The target is a transcriptional activator from Streptomyces, or possibly one domain of it: MITRIIDVAHTVATHRTPPGPHHNPSAARQAITTGLEADHTAEILYRAWMRLEAACGNRTGLHTAITRLQHINTTLDCSPEPETTQLINQLLKPTPHGETPHP

The starting design is a 94-residue minibinder: SAEIIEALFKKVKEISAKIEKLLDGEASEESNIQILKYLVRKYLPLKRIWELIETGKLSEKKRKKYEKEFKKQDKKHEKYEQALLQRLREEAAQ

The predicted pose of the binder on its target:
């Protein structure tokens, strides 16, 4: 039951996340917030939130999503899922391109 | 306990009526978000009903009655979820 409604919220949010002809970041955020009302620890929804804010170029929103998940994981004495760690690294790391700044 | 379960079913049915009205209307971004909000709001009393059935002091007759009604309402909830998802699939196909 809970997994089903979280998956529905995730699908609605993804449908409204840029890019694409149906994007609406405000609607995507509402879907994520709504799903988190059912389960405030649903890590898949935090990943959707991170992807949304990154797609919008909203660095403040991206950091907020990451920080909130880190706080929840700390409160629960949990580490993030490997997929979440990979996503955070991907969204925050500079793109290695061309010459690296080694000596 | 039975009195609480009956009140929660009443709330579940009231929310279901609101979802059905939105699904009978024209699909829109606003109506789809509102449907999602009602689906989540219906989930909480449904979850509480199940907890009370499992741990409540109910006669076997009442327990079977409420289990049957719960399964009916949960199946309707899944049907509403699929209807919302179908709206999104149809929009994506345009």
């Amino acid at each position: 039951m809970i997994t089903r409604i979280i998956d529905v919220a995730h699908t609605v949010a993804t449908h409204r996340t840029p890019p694409g002809p149906h994007h609406n970041p405000s609607a995507a955020r509402q879907a994520i917030t709504t799903g988190l009302e059912a389960d405030h620890t649903a890590e898949i929804l935090y990943r959707a939130w991170m992807r949304l804010e990154a797609a919008c170029g909203n660095r403040t929103g991206l950091h907020t999503a990451i920080t909130r998940l880190q706080h929840i994981n700390t409160t629960l004495d949990c580490s993030p899922e490997p997929e979440t760690t990979q996503l955070i690294n991907q969204l925050l790391k500079p793109t290695p391109h061309g010459e690296t700044p080694h000596p | 306990s039975a009195e609480i379960i009956e009140a929660l079913f009443k709330k579940v049915k009231e929310i279901s009526a609101k979802i059905e009205k939105l699904l009978d209307g024209e699909a829109s971004e606003e109506s789809n978000i509102q449907i999602l909000k009602y689906l989540v709001r219906k989930y909480l009393p449904l979850k509480r009903i199940w907890e009370l059935i499992e741990t409540g002091k109910l006669s076997e007759k009442k327990r079977k009655k409420y289990e049957k009604e719960f399964k009916k309402q949960d199946k309707k909830h899944e049907k509403y979820e699929q209807a919302l998802l179908q709206r999104l699939r149809e929009e994506a196909a345009q």

The site spans two helical stretches of the target. Ile5, Val8, Val12, Ala31, Thr34 and Ala38 form a largely nonpolar surface, with Arg4 at one end and His15, Arg16 and the loop residue His22 at the other. The binder meets it with its second and third helices. All structures and binding outcomes here come from computation, with nothing measured.

## Trial 1: E3G/K11E/K37Q

Binder Glu3 and Lys11, in helix 1, make no lasting target contact, while Lys37 in helix 2 hydrogen-bonds to target Gln30 and rests on Thr34. The trio is predicted to be beneficial and becomes the running best. Gln37 keeps only the Thr34 contact, so the interface offers no clear explanation.

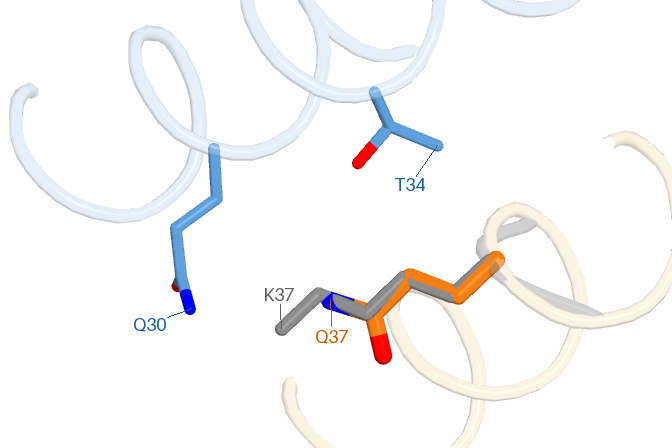
K37Q beside target Gln30 and Thr34, with the old side chain gray, the new one orange and target residues blue. Dashes in these pictures mark polar contacts in a single prediction; some don't hold up in repeat predictions, and the text doesn't count them.

## Trial 2: E29V

Glu29, in binder helix 2, forms a salt bridge with target Arg16, hydrogen-bonds to Asn24 and touches Ala27. Valine scores above the running best and is kept. It only grazes those residues. The contacts don't explain the gain, though exposed polar pairs often contribute little because water competes for them.

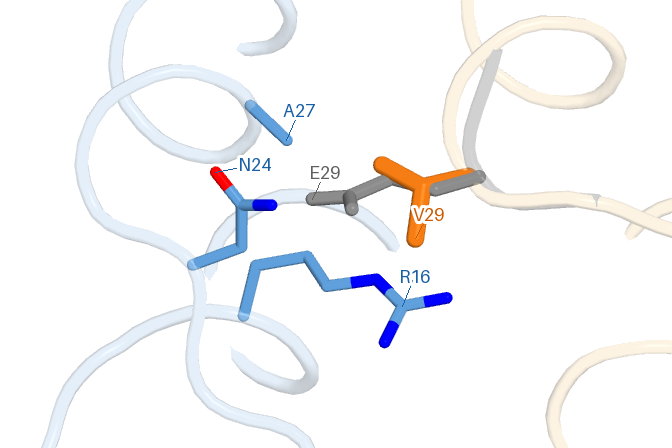
E29V near target Arg16, Asn24 and Ala27.

## Trial 3: I33W/Q37S/A92Y

Binder Ile33 lies against target Ala27, Gln30 and Ala31, Gln37 meets Thr34, and Ala92 in helix 3 brushes His15 and His22. The variant scores far below the running best. Trp33 hydrogen-bonds to Thr34 but leaves both alanines, Ser37 hardly reaches Thr34, and Tyr92 meets both histidines. Binder Leu36 loses target Val12, perhaps because added bulk shifts the helix.

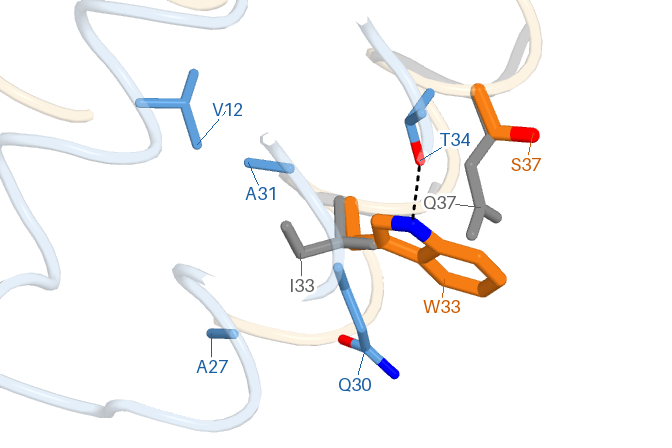
I33W/Q37S with target Ala27, Gln30, Ala31 and Thr34.

## Trial 4: L39A/W50D/H77L

In binder helix 2, Leu39 contacts target Ile5 and Trp50 has no steady partner; His77 in helix 3 skims target Arg4. These mutations are predicted to be beneficial and carry forward. Ala39 and Leu77 touch the target only faintly, and Asp50 stays clear. Binder Tyr43 and Glu81 now reach Ile5, and Tyr43 gains target Ala38, although Leu46 loses target Met1. Trimming position 39 may let its neighbors settle closer.

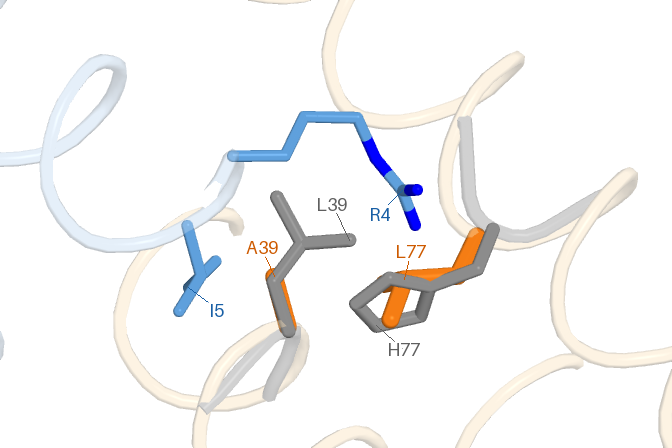
L39A/H77L beside target Arg4 and Ile5.

## Trial 5: L36V/E81A/L85V

Binder Leu36 nestles among target Ala9, Val12, Ala31 and Thr34. From helix 3, Glu81 pairs with target Arg4 and touches Ile5 and Val8, while Leu85 covers Val8 and Thr11. Shrinking all three is predicted to be strongly deleterious. Val36 loses both alanines, Ala81 and Val85 scarcely reach the target, and Arg4 loses its salt bridges to binder positions 74 and 81. The shorter side chains probably leave the interface underfilled.

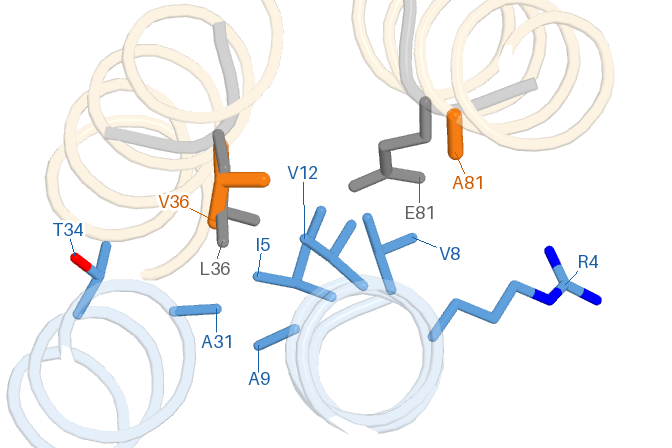
L36V/E81A with target Arg4, Val8, Ala9, Val12, Ala31 and Thr34.

## Trial 6: Y43W/L88V/E91R

Binder Tyr43 touches target Ile5 and Ala38, and Leu88 spans Thr11, Val12 and His15. Binder Glu91 pairs with target Arg16, touches His15 and hydrogen-bonds to His22. The result falls far below the running best. Trp43 adds target Met1 and Ile2, but Val88 retains only His15, Arg91 makes just glancing contact, and binder Leu36 and Leu84 leave Val12. Lost packing and repulsion from Arg16 are both plausible causes.

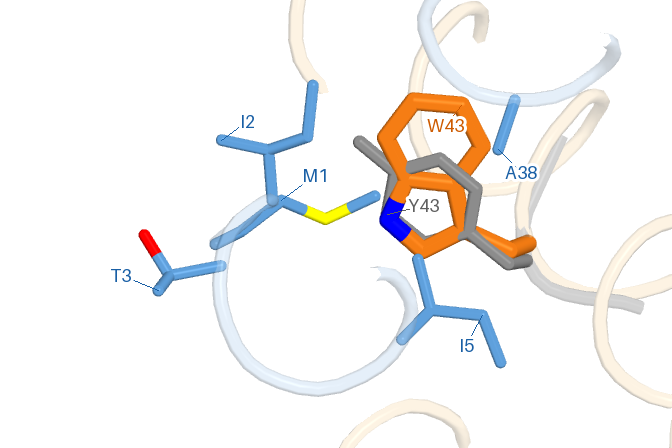
Y43W among target Met1, Ile2, Ile5 and Ala38.

## Trial 7: I33V/A39S/E78F

Binder Ile33 covers target Ala27, Gln30 and Ala31, Ala39 grazes Ile5, and Glu78 leans on Arg4. The set is predicted to be neutral and is not kept. Val33 gives up Ala31, while Ser39 and Phe78 preserve their predecessors' contacts, suggesting some latitude at these positions.

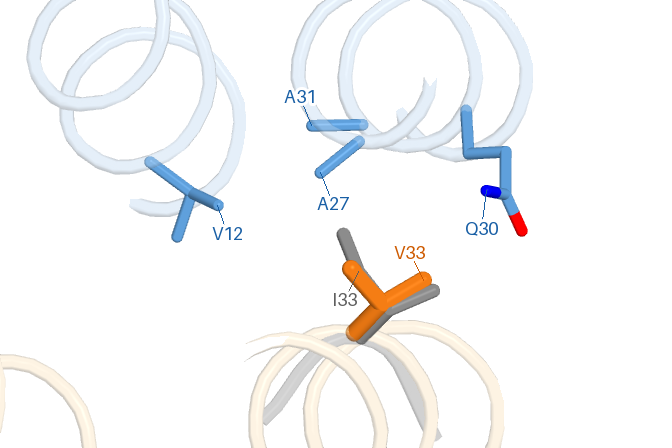
I33V near target Val12, Ala27, Gln30 and Ala31.

## Trial 8: L84M

Leu84, in binder helix 3, sits against target Val12. Methionine scores level with the running best, which stands. Met84 merely brushes target Val8 and binder Leu36 loses Val12, but binder Val29 gains target Arg16 and Glu91 hydrogen-bonds to target His15. These shifts may cancel out.

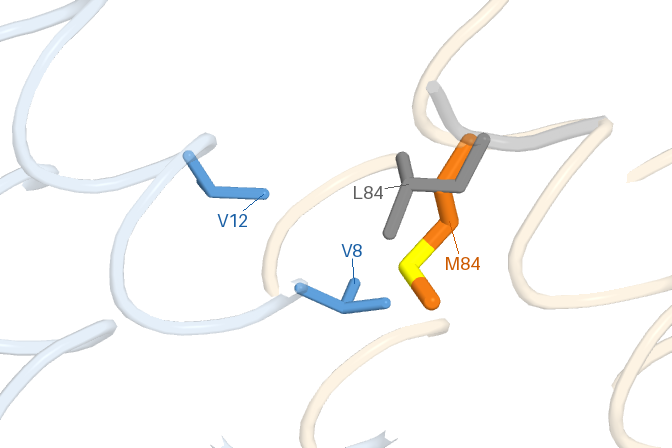
L84M beside target Val8 and Val12.

## Trial 9: Q37R/L77P/E81Q

Binder Gln37 touches target Thr34, Leu77 skims Arg4, and Glu81 forms a salt bridge with that arginine. This combination is predicted to be highly deleterious. Arg37 gains a hydrogen bond to target Gln30 and Gln81 stays packed, but Pro77 loses contact and both bridges to Arg4 vanish. Proline may distort helix 3, and the missing charge could compound the damage.

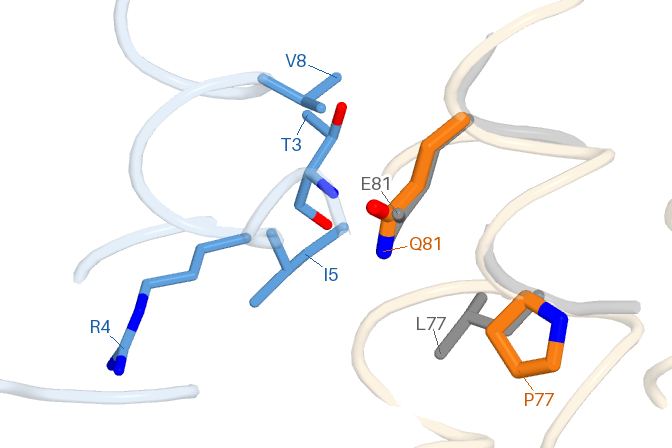
L77P/E81Q with target Thr3, Arg4, Ile5 and Val8.

## Trial 10: E91Q

Binder Glu91 engages target His15 and His22 and pairs its charge with Arg16. Swapping in glutamine is predicted to be neutral, so glutamate stays. Gln91 hydrogen-bonds to His15 and Arg16 and keeps the backbone hydrogen bond with His22. Apparently such bonds can stand in for the salt bridge.

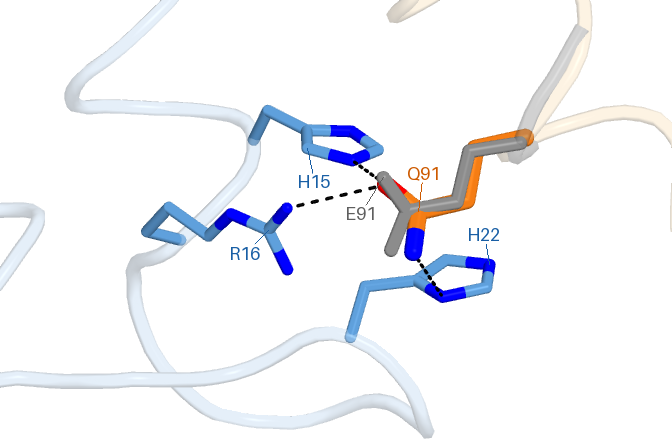
E91Q among target His15, Arg16 and His22.

## Trial 11: Y43V

Tyr43, in binder helix 2, rests on target Ile5 and Ala38. Valine scores about the same and is not adopted. It holds Ile5 and trades Ala38 for target Met1, which binder Leu46 also reaches. An aromatic ring seems optional here.

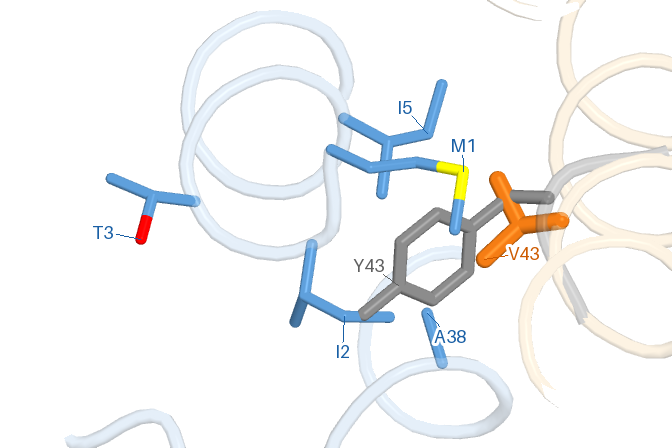
Y43V near target Met1, Ile5 and Ala38.

## Trial 12: K10A/Q37K/E54K

Of these binder residues, only Gln37 consistently touches the target, at Thr34. The mutations are predicted to be neutral, leaving the running best unchanged. Lys37 recovers its hydrogen bond to target Gln30 without evident benefit. This also casts doubt on K37Q as the source of the first trial's gain.

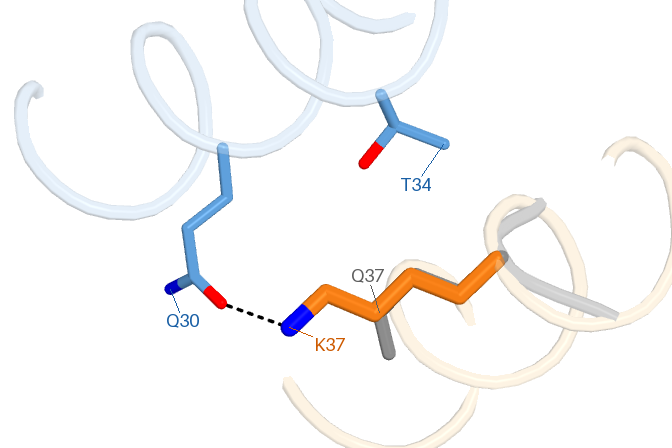
Q37K beside target Gln30 and Thr34.

## Trial 13: L36I

Binder Leu36 reaches from helix 2 to target Ala9, Val12, Ala31 and Thr34. Its isomer scores below the running best. Ile36 misses both alanines, as valine did, and binder Leu84 slips off Val12. Shape appears to matter: branching next to the backbone probably fills this hollow less well.

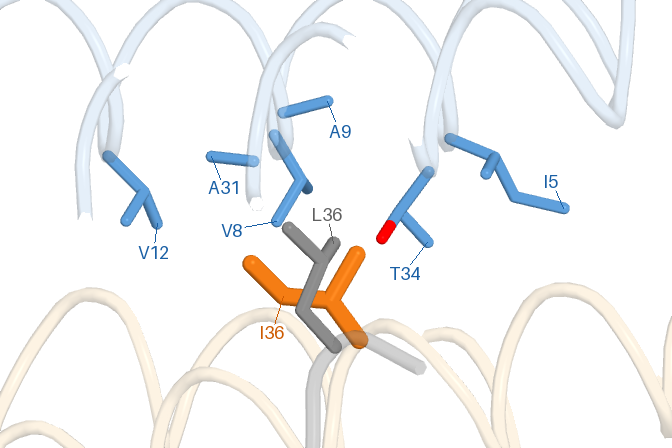
L36I among target Ala9, Val12, Ala31 and Thr34.

## Trial 14: V40T/E78D/E81F

Binder Val40 contacts target Ile5, Thr34 and Ala38, while Glu78 and Glu81 both meet Arg4. Together the mutations are predicted to be deleterious. Thr40 keeps only Thr34. Phe81 stays packed and Asp78 gains a salt bridge to Arg4, but the bridges from binder positions 74 and 81 disappear. That exchange, or a hydroxyl on a nonpolar patch, could explain the decline.

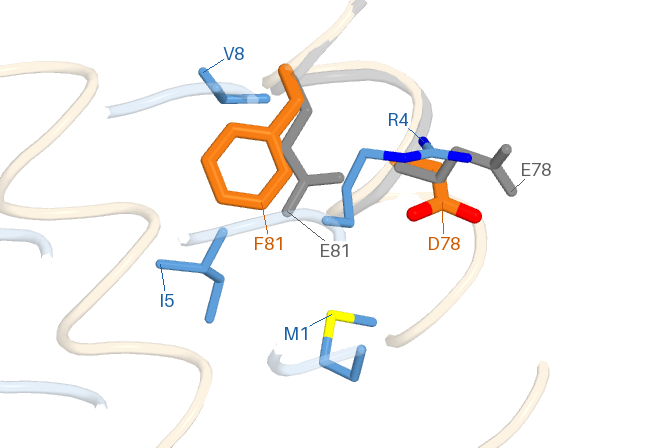
E78D/E81F with target Met1, Arg4, Ile5 and Val8.

## Trial 15: L36M/L44V/E91R

Binder Leu36 fills the hollow beside target Val12, Leu44 grazes target Glu37 and Ala38, and Glu91 pairs with target Arg16. The variant lands far below the running best. Its placement on the target is too uncertain to read contacts from. Arg91 facing Arg16 is again a suspect, though it is not tested alone.

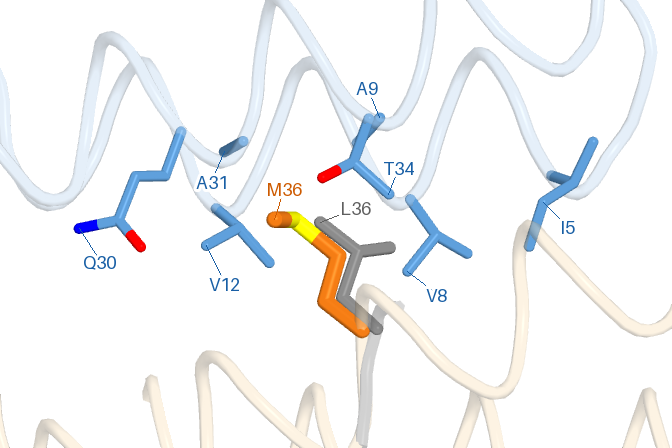
L36M, overlaid on the earlier design's pose, near target Ala9, Val12, Ala31 and Thr34.

## Trial 16: K42L/E78Q/Q82N

Binder Glu78 lies against target Arg4, whereas Lys42 and Gln82 lack stable target contacts. The design scores on a par with the running best and is set aside. Gln78 still meets Arg4, and Leu42 and Asn82 stay off the interface. A charge at position 78 looks dispensable.

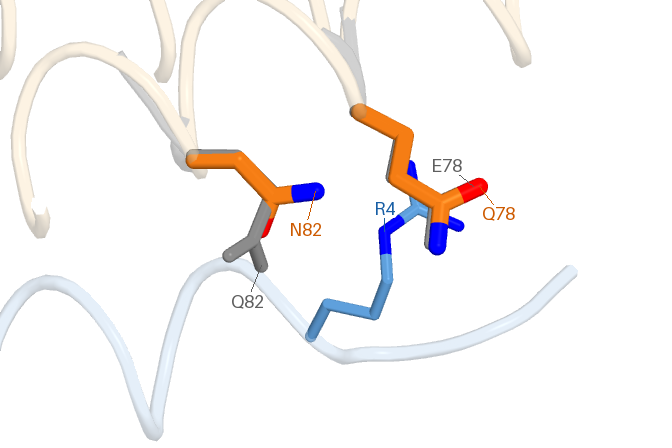
E78Q/Q82N near target Arg4.

## Trial 17: V40L/Y43R/L85F

Binder Val40 and Tyr43 share target Ile5 and Ala38, and Leu85 covers Val8 and Thr11. This set is predicted to be strongly deleterious. Leu40 loses Ile5, Arg43 exchanges Ala38 for target Met1, and Phe85 keeps the same partners. Binder Leu36, Gln37 and Glu81 also shed contacts, suggesting that larger side chains disturb the close fit.

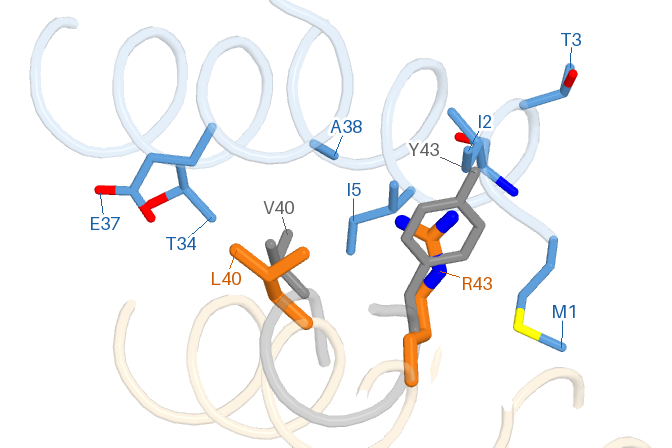
V40L/Y43R with target Met1, Ile5, Thr34 and Ala38.

## What this target wants

The overall best comes from trial 4, carries E3G/K11E/E29V/K37Q/L39A/W50D/H77L, and scores far above the start with a confidently predicted interface: SAGIIEALFKEVKEISAKIEKLLDGEASVESNIQILQYAVRKYLPLKRIDELIETGKLSEKKRKKYEKEFKKQDKKLEKYEQALLQRLREEAAQ

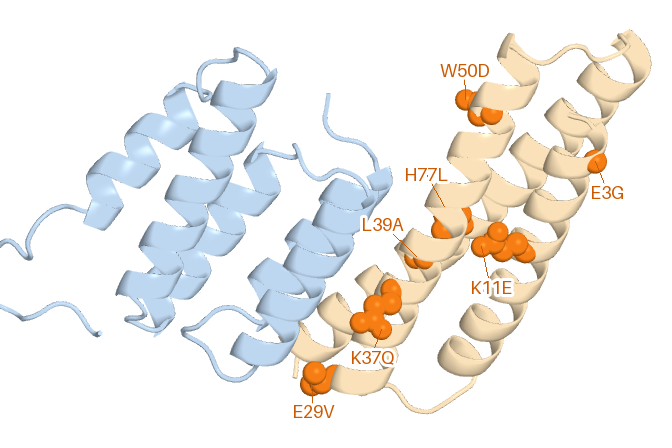
The final complex, with the target pale blue, the binder pale orange and side chains changed from the start as orange spheres.

The predictions favor a closely fitted nonpolar center. The clearest preference is for leucine at binder position 36, reaching target Ala9 and Ala31. Binder Val40, Leu85 and Leu88 complete that surface, though their support comes from combined mutations.

At the ends, the predictions favor acidic binder residues at 74 and 81 facing target Arg4, and glutamate or glutamine at 91 to hydrogen-bond around target His15, Arg16 and His22. Binder positions 37, 43, 78 and 84 allow some variety, and a small residue suits 39.

The changes to avoid are those seen in disfavored variants: resizing or reshaping the central hydrophobic residues, tryptophan at 33, proline within helix 3, loss of the acid at 81, and arginine at 91.